The target is a CRAL-TRIO domain-containing protein from Mycenaceae.

Target sequence: MSDAIPSTSQTPSNPHLGNLTPEQALKYTEFKSLCEKEGVYEPGKTRPSLTEGTLIRYLRARKYDPAEALHQLKDTEAWRKANKLDELYDSFDVNAYEDGRKVYHQWTGRRDLTGRPLYVYEISTIKDNMAAFERSSKIAAVPATDGSAPIPGKLRVLFALYENMSEYVLPLANAVPTRPNRDEPVFTTTHIVDLSNMSLMQYWNLKSHMQAASTLASAHYPETLERMFMVGTPSFFPTVWGWIKRWFDPVTTSKIFILSADEVKPTLLQHIRSEDIPKKYGGTLDWAFGDSPKVDEEIVKTAKGLSAENPLRGPVRWVKQADGTAKVVARGVADGKERNEVVAECSHT

Starting minibinder sequence: PPGGFKELFDSFFEAIENNPNRAELKEMYLEFLSSPEAFKNYLITAAYMMFPPEEAKEIQEWLEEEFEEFKKEFLKFHKKLLKLLNS

The predicted pose of the binder on its target:
């Protein structure tokens, strides 16, 4: 899972895409061939976000079983088509998007030491923003074309945020030339999950929502997590974690860090620069949950037009050009008008 | 599956005993220790927040299937917890 190679402690065999073992690389080659044969992965014809990194995520989700990974990928492509996910994203009302994103994980604009995007999720905010978010998301839902139920209204912005991650944030992070290990694609993210100020009533009210969100996200956006730092947990929670984690294999549990208050700053600094950690968690970044992304200087150098002081609102796409350049395109609907505006450019990818 | 529920609650009670903050303990009680149903739902919710849904579902199903044994051990723990809160 981890693709981090500490400076000198251990040198694996020559890394493949995503630092795969030789056996995993053979399974990947088999899976990629199968996807091409079945028409679900055709360079130049499939959607831009369906990259080799995405294929690896599906393969990981099914324990490197190519047939099972193909089944899940086919289910996702059918689900995307039935729910018109590209149209949902490109026509999302910008104000509704900006209001709704505040109840979910949010990109800080920053990256961890491995170049992976850093997200923050303050779960207690769901209650405070859910009513406003739900009102703005009542723009009429159309049933899926295959007769299945539409994406629930309160989950629509969540899947727009997953589209934002896959269509903008991950490709942008991949394009940064100064990131470490340029031979390994960035296709996962690092998260700080803040459980502070959660009441029992909030847990009860959130249970079905969290189950639905987790189920759909895992089905259609598998294996996006590289590392999760859980903060603001009750003081006994590490004991509960010690008991629960015995149900799972070490690869899964190695991604999750349950941090007591005094562990937060020292642990985060092992993985993230101080200037990229929000002040709330012991760093120096002047960013609070709900703020727009404050892109770092390497990102600004990479995509001319991006700015920490004038952040983008609403849906954004990274559009790779045939000449190897890329354009950052603002999408969504503002004041009743569809946006399709180039707002930044990258001269190389 | 992990060890039995007795091991869970014994370890949990030991962690509580090592934390002398009575205000924090009262908050924990109100949040999720007031009933076996509340604590079960807290564990299930946490599982879906932390794990792939296939794995979280296994924990949920196990807790639901074994709820009578979970409840039995919770009530023993809860009795000890109330004695601690009143001492």
């Amino acid at each position: 899972m981890s693709d981090a190679i500490p400076s000198t402690s251990q040198t694996p065999s020559n890394p493949h895409l995503g630092n795969l073992t030789p056996e995993q690389a053979l399974k990947y080659t088999e899976f990629k061939s199968l996807c091409e044969k079945e028409g679900v992965y055709e360079p130049g014809k499939t959607r831009p976000s369906l990259t080799e990194g995405t294929l690896i995520r599906y393969l990981r989700a099914r324990k490197y079983d190519p047939a099972e990974a193909l089944h899940q990928l086919k289910d996702t492509e059918a689900w995307r088509k039935a729910n018109k996910l590209d149209e949902l994203y490109d026509s999302f009302d910008v104000n509704a998007y900006e209001d709704g994103r505040k109840v979910y994980h949010q990109w800080t604009g920053r990256r961890d030491l491995t170049g992976r995007p850093l997200y923050v999720y303050e779960i207690s905010t769901i209650k405070d923003n859910m009513a406003a978010f739900e009102r703005s998301s009542k723009i009429a839902a159309v049933p899926a074309t295959d007769g299945s139920a539409p994406i629930p209204g309160k989950l629509r912005v969540l899947f727009a945020l997953y589209e934002n991650m896959s269509e903008y944030v991950l490709p942008l992070a991949n394009a940064v030339p100064t990131r470490p290990n340029r031979d390994e694609p960035v296709f996962t993210t690092t998260h700080i999950v803040d459980l502070s100020n959660m009441s029992l009533m909030q847990y009860w009210n959130l249970k079905s929502h969290m189950q639905a969100a987790s189920t759909l996200a895992s089905a259609h956006y598998p294996e996006t997590l590289e590392r999760m730092f859980m903060v603001g947990t009750p003081s006994f929670f590490p004991t509960v974690w010690g008991w629960i984690k015995r149900w799972f294999d070490p690869v899964t549990t190695s991604k999750i860090f349950i941090l007591s208050a005094d562990e937060v700053k020292p642990t985060l600094l092992q993985h993230i620069r101080s200037e990229d950690i929000p002040k709330k968690y012991g760093g120096t970044l002047d960013w609070a949950f709900g703020d727009s992304p404050k892109v770092d200087e390497e990102i600004v150098k990479t995509a001319k037009g991006l700015s920490a002081e004038n952040p983008l609102r609403g849906p954004v796409r990274w559009v790779k050009q045939a000449d190897g350049t890329a354009k950052v395109v603002a999408r969504g609907v503002a004041d009743g008008k569809e946006r399709n505006e180039v707002v930044a450019e990258c001269s190389h990818t | 599956p992990p060890g039995g529920f007795k091991e869970l609650f014994d370890s949990f009670f030991e962690a509580i005993e090592n934390n002398p903050n009575r205000a924090e303990l009262k908050e924990m009680y109100l949040e999720f220790l007031s009933s076996p149903e509340a604590f079960k739902n807290y564990l299930i919710t946490a599982a879906y927040m932390m794990f792939p849904p296939e794995e979280a579902k296994e924990i949920q199903e196990w807790l639901e299937e074994e709820f009578e044994e979970f409840k039995k051990e919770f009530l023993k723990f809860h009795k000890k917890l109330l004695k601690l809160l009143n001492s």

All structures and outcomes here are computed predictions, not experimental measurements.

Q: Say we engineer E55K into the binder. Is the prediction a gain, a loss, or no real change in binding?

A: No real change, so the starting sequence remains the working design. In binder helix 4, Lys55 rests against the target's Phe248 just as Glu55 does. The contact probably uses the hydrocarbon stem the two side chains share, whatever the charge at the tip.

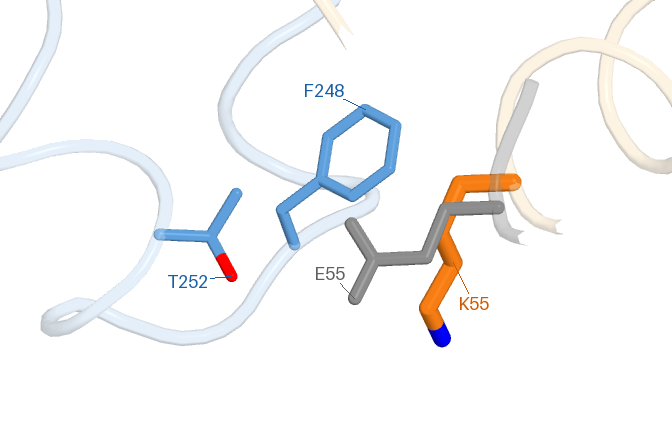
E55K beside target Phe248 and Thr252, with the old side chain in gray, the new one in orange and target residues in blue. The close-ups each come from a single predicted structure, whose polar contacts are dashed; the text goes by what most predictions agree on, which may be fewer bonds.

Q: Imagine a binder that differs from the working design only by F12W. How does its predicted affinity compare?

A: It is comparable, and Phe12 stays. Either ring, projecting from binder helix 1, meets the target's Phe236, so the larger indole seems to add little to an existing aromatic contact.

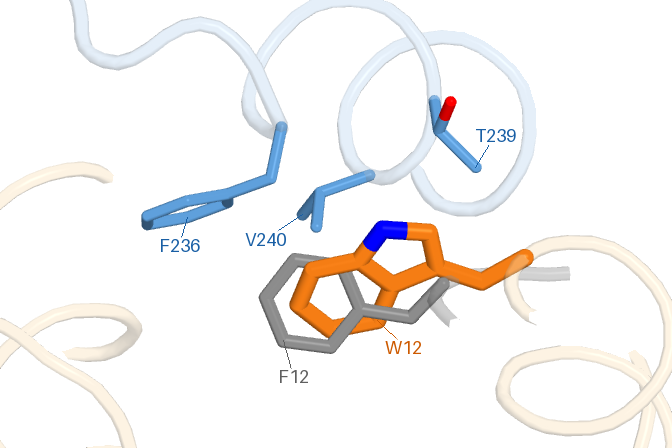
F12W with target Phe236, Thr239 and Val240.

Q: Is predicted binding worse or better with L8Y and N19Q together?

A: Worse, and both are dropped. In the working design, Leu8 of helix 1 lies against the target's Trp243, while the loop residue Asn19 only grazes target Ser235. The variant cannot be placed reliably on the target, so its contacts are unknown. A bulky tyrosine may fit poorly where leucine sits, but this step does not separate the two substitutions.

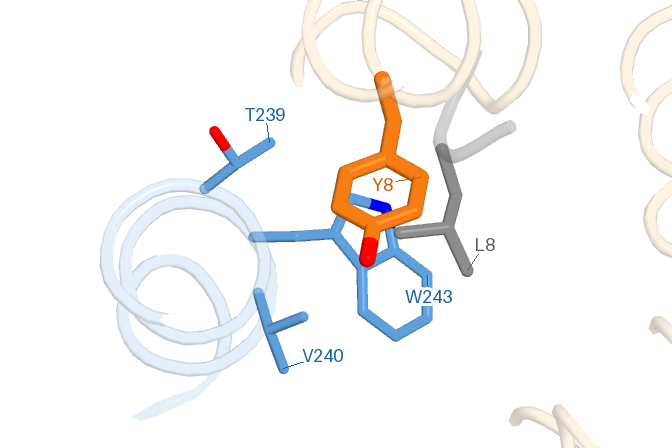
L8Y with target Thr239, Val240 and Trp243.

Q: Is complex formation predicted to be favoured or disfavoured by M49V?

A: Neither, so Met49 is retained. From binder helix 3, methionine reaches the target's Ile123, Leu195 and Tyr203, whereas the shorter valine touches Tyr203 and Met230. This greasy patch appears to accept either nonpolar shape.

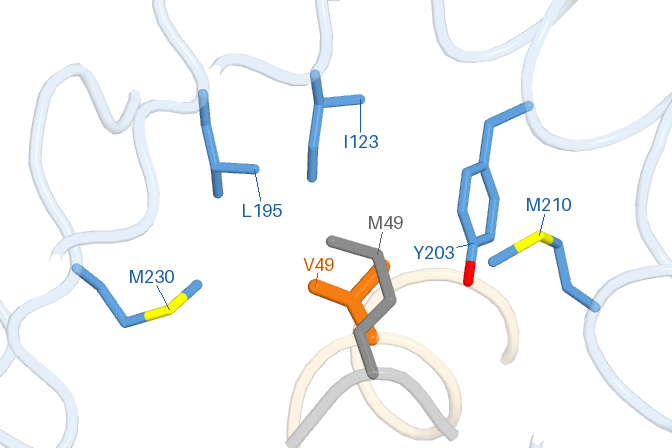
M49V among target Ile123, Leu195, Tyr203, Met210 and Met230.

Q: Which label fits the predicted effect of E55I: beneficial, detrimental, or neutral?

A: Neutral, and Glu55 stays. Isoleucine keeps the contact with target Phe248 and adds Trp241, Thr252 and Ile256. However, the binder shifts: its Phe5 and Leu8 leave target Trp243, and its Glu7 loses a salt bridge to target Arg246. The new packing, here and elsewhere, may simply offset those losses.

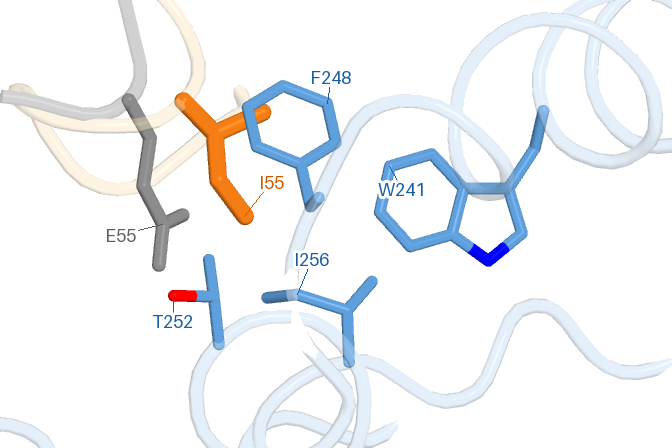
E55I with target Trp241, Phe248, Thr252 and Ile256, the old binder laid onto the new pose.

Q: Say we introduce L25E. Should we expect a gain, a loss, or no real change in binding?

A: A large predicted gain, and L25E enters the working design. Leu25, in binder helix 2, has no lasting contact with the target, but glutamate can accept a hydrogen bond and forms one with target Ser235. Nearby, binder Tyr29 settles against target Phe236, and binder Glu31 contacts target Leu200 and hydrogen-bonds to its backbone, although binder Met49 leaves target Ile123. The new polar anchor plausibly helps seat helix 2 as a whole.

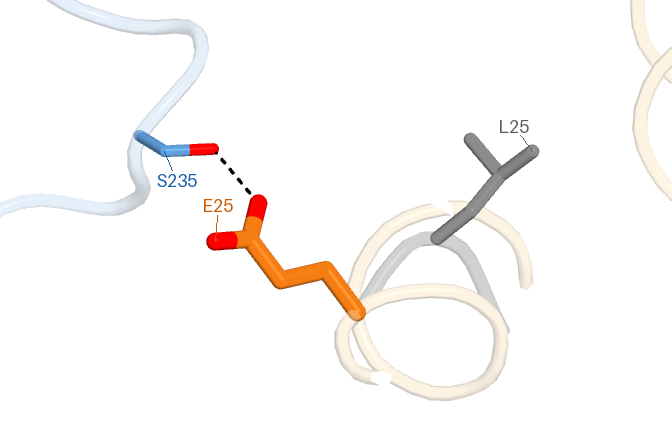
L25E with target Ser235.

Q: Suppose E7Y is the only difference from the working design. How does the modelled affinity compare?

A: It is roughly unchanged, and Glu7 remains. This helix 1 position trades a salt bridge with target Arg246 for ring packing against target Trp243, apparently an even exchange.

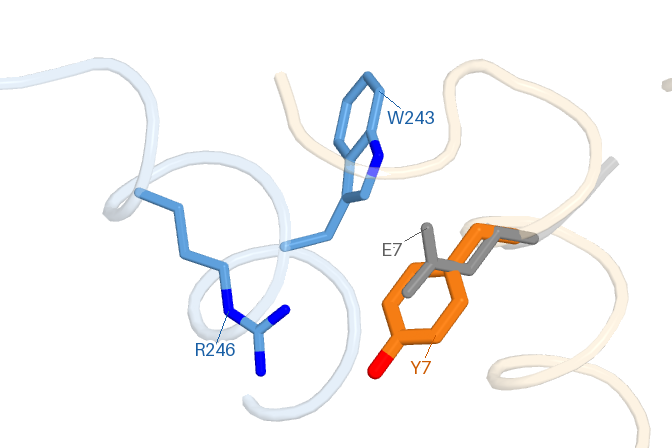
E7Y with target Trp243 and Arg246.

Q: Is binding expected to be worse or better with L43A?

A: Worse, so Leu43 is kept. In binder helix 3, leucine only brushes the target's Val240, and alanine makes no consistent contact. Elsewhere, binder Phe32 and Ile59 lose target Ser199 and Ile244 respectively, while binder Met50 gains target Ile258 and binder Glu54 pairs with target Arg62. These mixed changes do not clearly explain the result; leucine may support the binder's own fold.

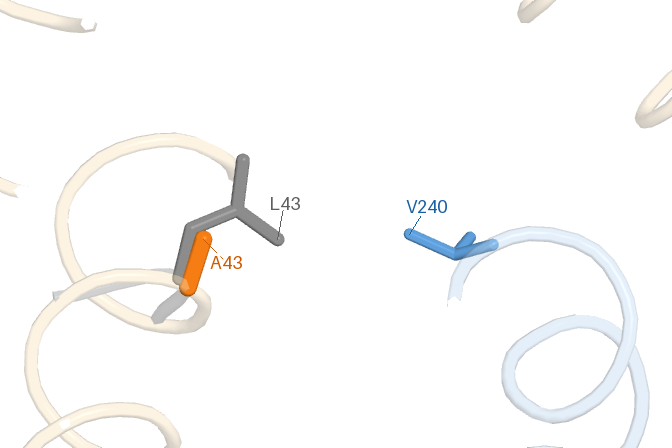
L43A with target Val240.

Q: Does I59F favour or disfavour the modelled complex?

A: It favours it, and Phe59 joins the working design. In binder helix 4, isoleucine touches the target's Ile244 and Phe248. Phenylalanine keeps both and extends to Trp243 and Trp247, suggesting that a broad ring fills this aromatic surface better than a branched chain. Binder Phe51 also gains target Thr253 and binder Gln60 hydrogen-bonds to target Gln211, though binder Glu55 now sits near the like-charged target Asp249.

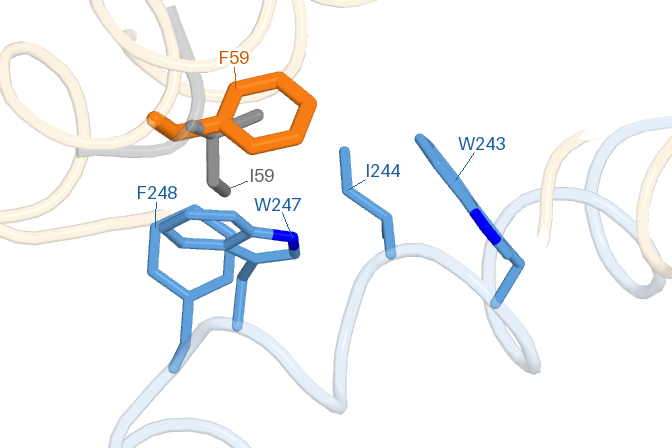
I59F with target Trp243, Ile244, Trp247 and Phe248.

Q: Is P1G predicted to be beneficial, detrimental, or neutral?

A: Neutral, and it is not carried forward. Proline at the binder's N-terminus only skims target Trp247 in the working design, and glycine has no stable contact. There seems to be little to lose at this tip.

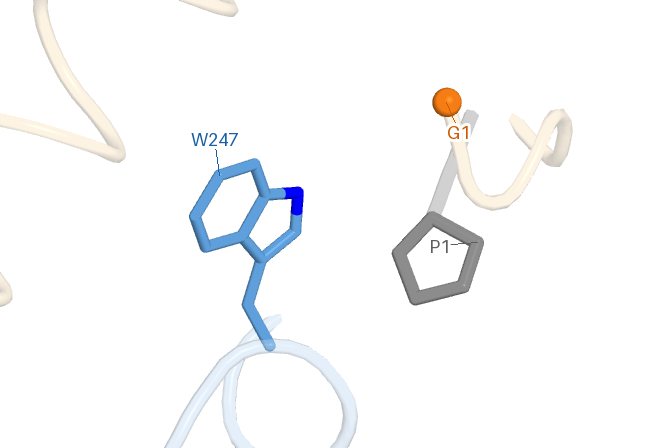
P1G with target Trp247.

Q: Say we build Y48H into the binder. Gain, loss, or no real change in computed binding?

A: No real change, so Tyr48 stays. From binder helix 3, tyrosine lies against the target's Met210 and Gln211 and hydrogen-bonds to the latter. The smaller histidine keeps only the packing with Gln211, which suggests that the hydrogen bond and extra reach are dispensable.

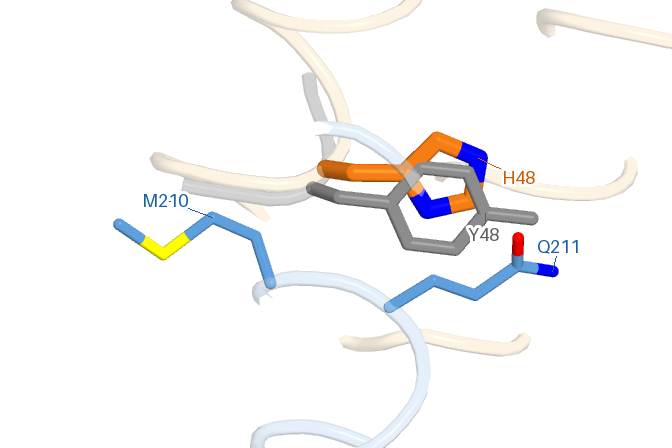
Y48H with target Met210 and Gln211.

Q: Imagine the working design with N41D alone. How does its expected affinity compare?

A: It is comparable, and Asn41 is retained. Asparagine in binder helix 3 leans on target Trp204, whereas aspartate forms a salt bridge with target Lys207. Meanwhile, binder Ile44 loses contact with that lysine and binder Thr45 loses its hydrogen bond to the backbone of target Tyr203, perhaps cancelling the benefit of the charge pair.

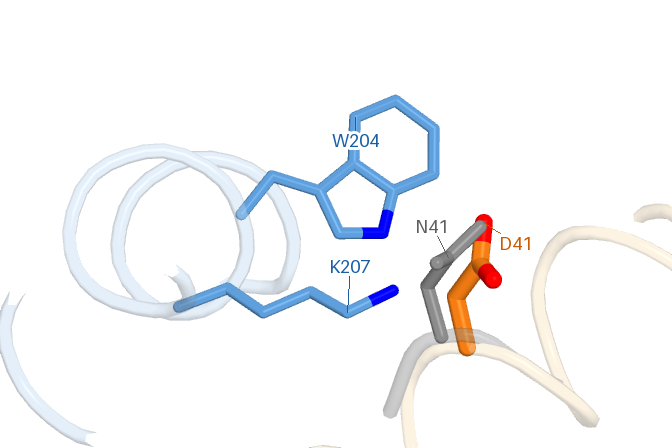
N41D with target Trp204 and Lys207.

Q: Is modelled binding worse or better with F12L and P53G together?

A: Better, and both enter the working design. In binder helix 1, Leu12 keeps the contact with target Phe236 and adds Thr239. At the start of helix 4, Pro53 rests on the target's Ser214, Thr215 and Ser218, whereas Gly53 hydrogen-bonds through its backbone to both serines. Unlike proline, glycine has a backbone NH and no side chain, which may let the main chain approach these hydroxyls.

The backbone of binder Phe51 also bonds to target Ser214, binder Tyr29 bonds to target Ser235, and binder Gln60 loses its bond to target Gln211. Neither substitution is tested alone, so the credit belongs to the pair.

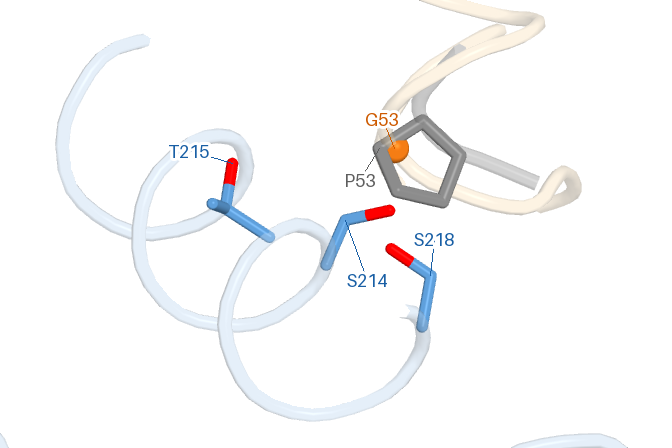
P53G with target Ser214, Thr215 and Ser218.

Q: Is complex formation expected to be favoured or disfavoured by F32Y with E55D?

A: Neither, and the pair is set aside. In binder helix 2, Tyr32 keeps phenylalanine's contacts with target Leu200, Tyr203, Pro234 and Phe236, gives up Ser199 and hydrogen-bonds to the backbone of Met198. Binder Asp55 still touches target Phe248 but is no longer close to the negative Asp249. Both changes look chemically reasonable, yet together they bring no clear advantage.

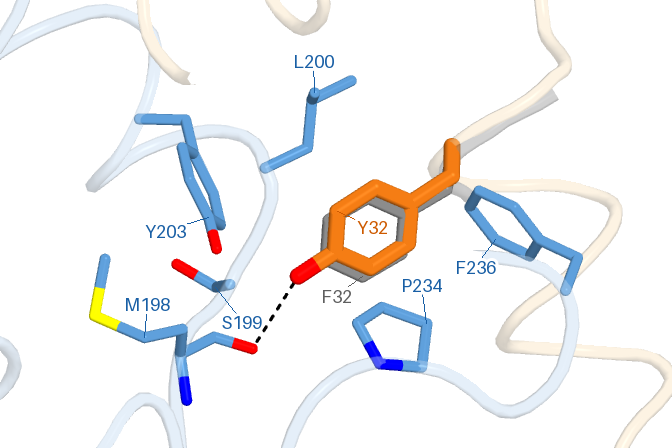
F32Y with target Met198, Ser199, Leu200, Tyr203, Pro234 and Phe236.

Q: Which label suits the computed effect of S11Q: beneficial, detrimental, or neutral?

A: Neutral, so Ser11 remains. Serine and glutamine alike make only glancing contact with target Thr239 from binder helix 1. The longer polar side chain apparently finds no useful partner.

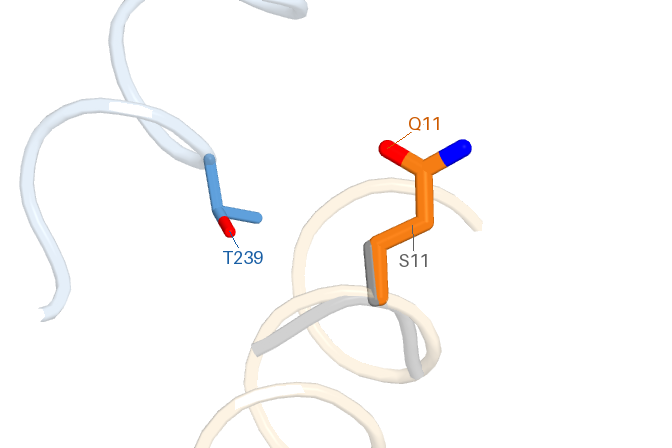
S11Q with target Thr239.

Q: Say we make the substitution E54L. Gain, loss, or no real change in predicted binding?

A: No real change, and Glu54 stays. Glutamate in binder helix 4 forms a salt bridge with target Arg62, which leucine gives up for a faint touch on target Ser218. The bridge may be worth little, as is common when water competes for charged groups.

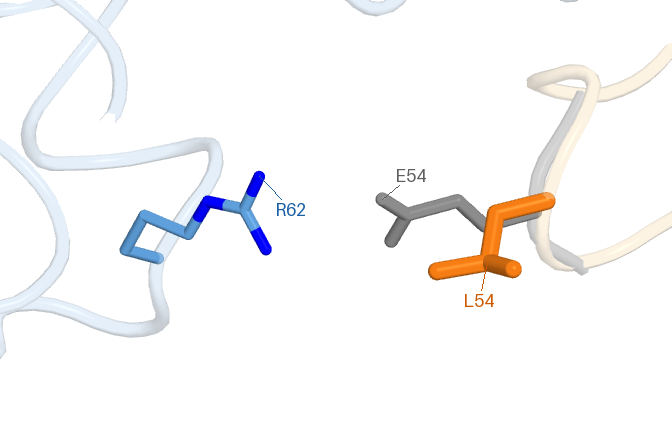
E54L with target Arg62.

Q: Imagine a version that differs from the working design only by E7D. How does its predicted affinity compare?

A: It is about the same, and Glu7 is kept. Aspartate carries the same charge on a shorter side chain, and this helix 1 position loses its salt bridge to target Arg246 without finding another partner. Taken with E7Y, this step suggests that the bridge is not essential.

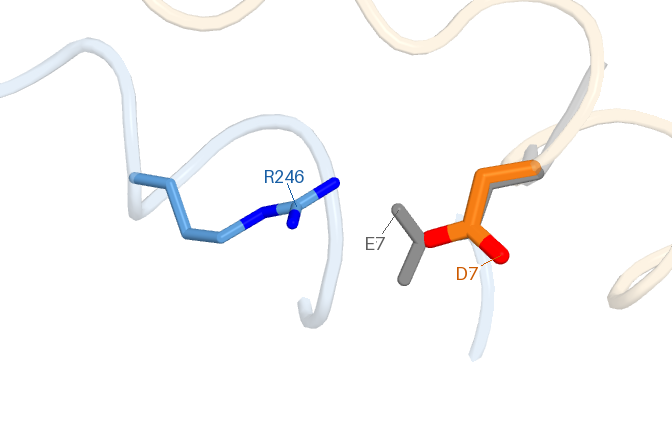
E7D with target Arg246.

The best design overall carries F12L, L25E, P53G and I59F. It ranks far above the start, and its interface is predicted with confidence.

Final sequence: PPGGFKELFDSLFEAIENNPNRAEEKEMYLEFLSSPEAFKNYLITAAYMMFPGEEAKEFQEWLEEEFEEFKKEFLKFHKKLLKLLNS

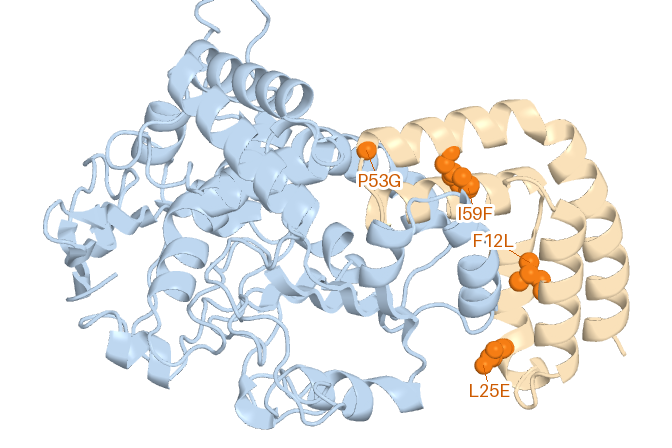
The final complex, with the target in pale blue, the binder in pale orange and the side chains that differ from the start as orange spheres.

The predictions favour a binder that covers the target's aromatic and aliphatic surface with nonpolar side chains. Binder Phe5, Leu8, Phe59 and Trp62 gather around target Trp243, and at position 59 a ring that also reaches target Trp247 does better than isoleucine. Binder Phe32, Tyr42 and Met49 meet target Tyr203, while binder Met50 and Phe51 cover target Trp241, though not all of these positions are tested.

The favoured polar contacts involve the target's serines. Glutamate at binder position 25, within reach of target Ser235, gives the largest predicted gain. Glycine at 53, whose backbone bonds to target Ser214 and Ser218, is favoured in combination with leucine at 12.

The predictions argue against trimming binder Leu43 to alanine, despite its marginal contact, and against combining L8Y with N19Q. Making or breaking salt bridges at binder positions 7, 41 and 54 has little computed effect, as do the substitutions tried at 1, 11, 48, 49 and 55.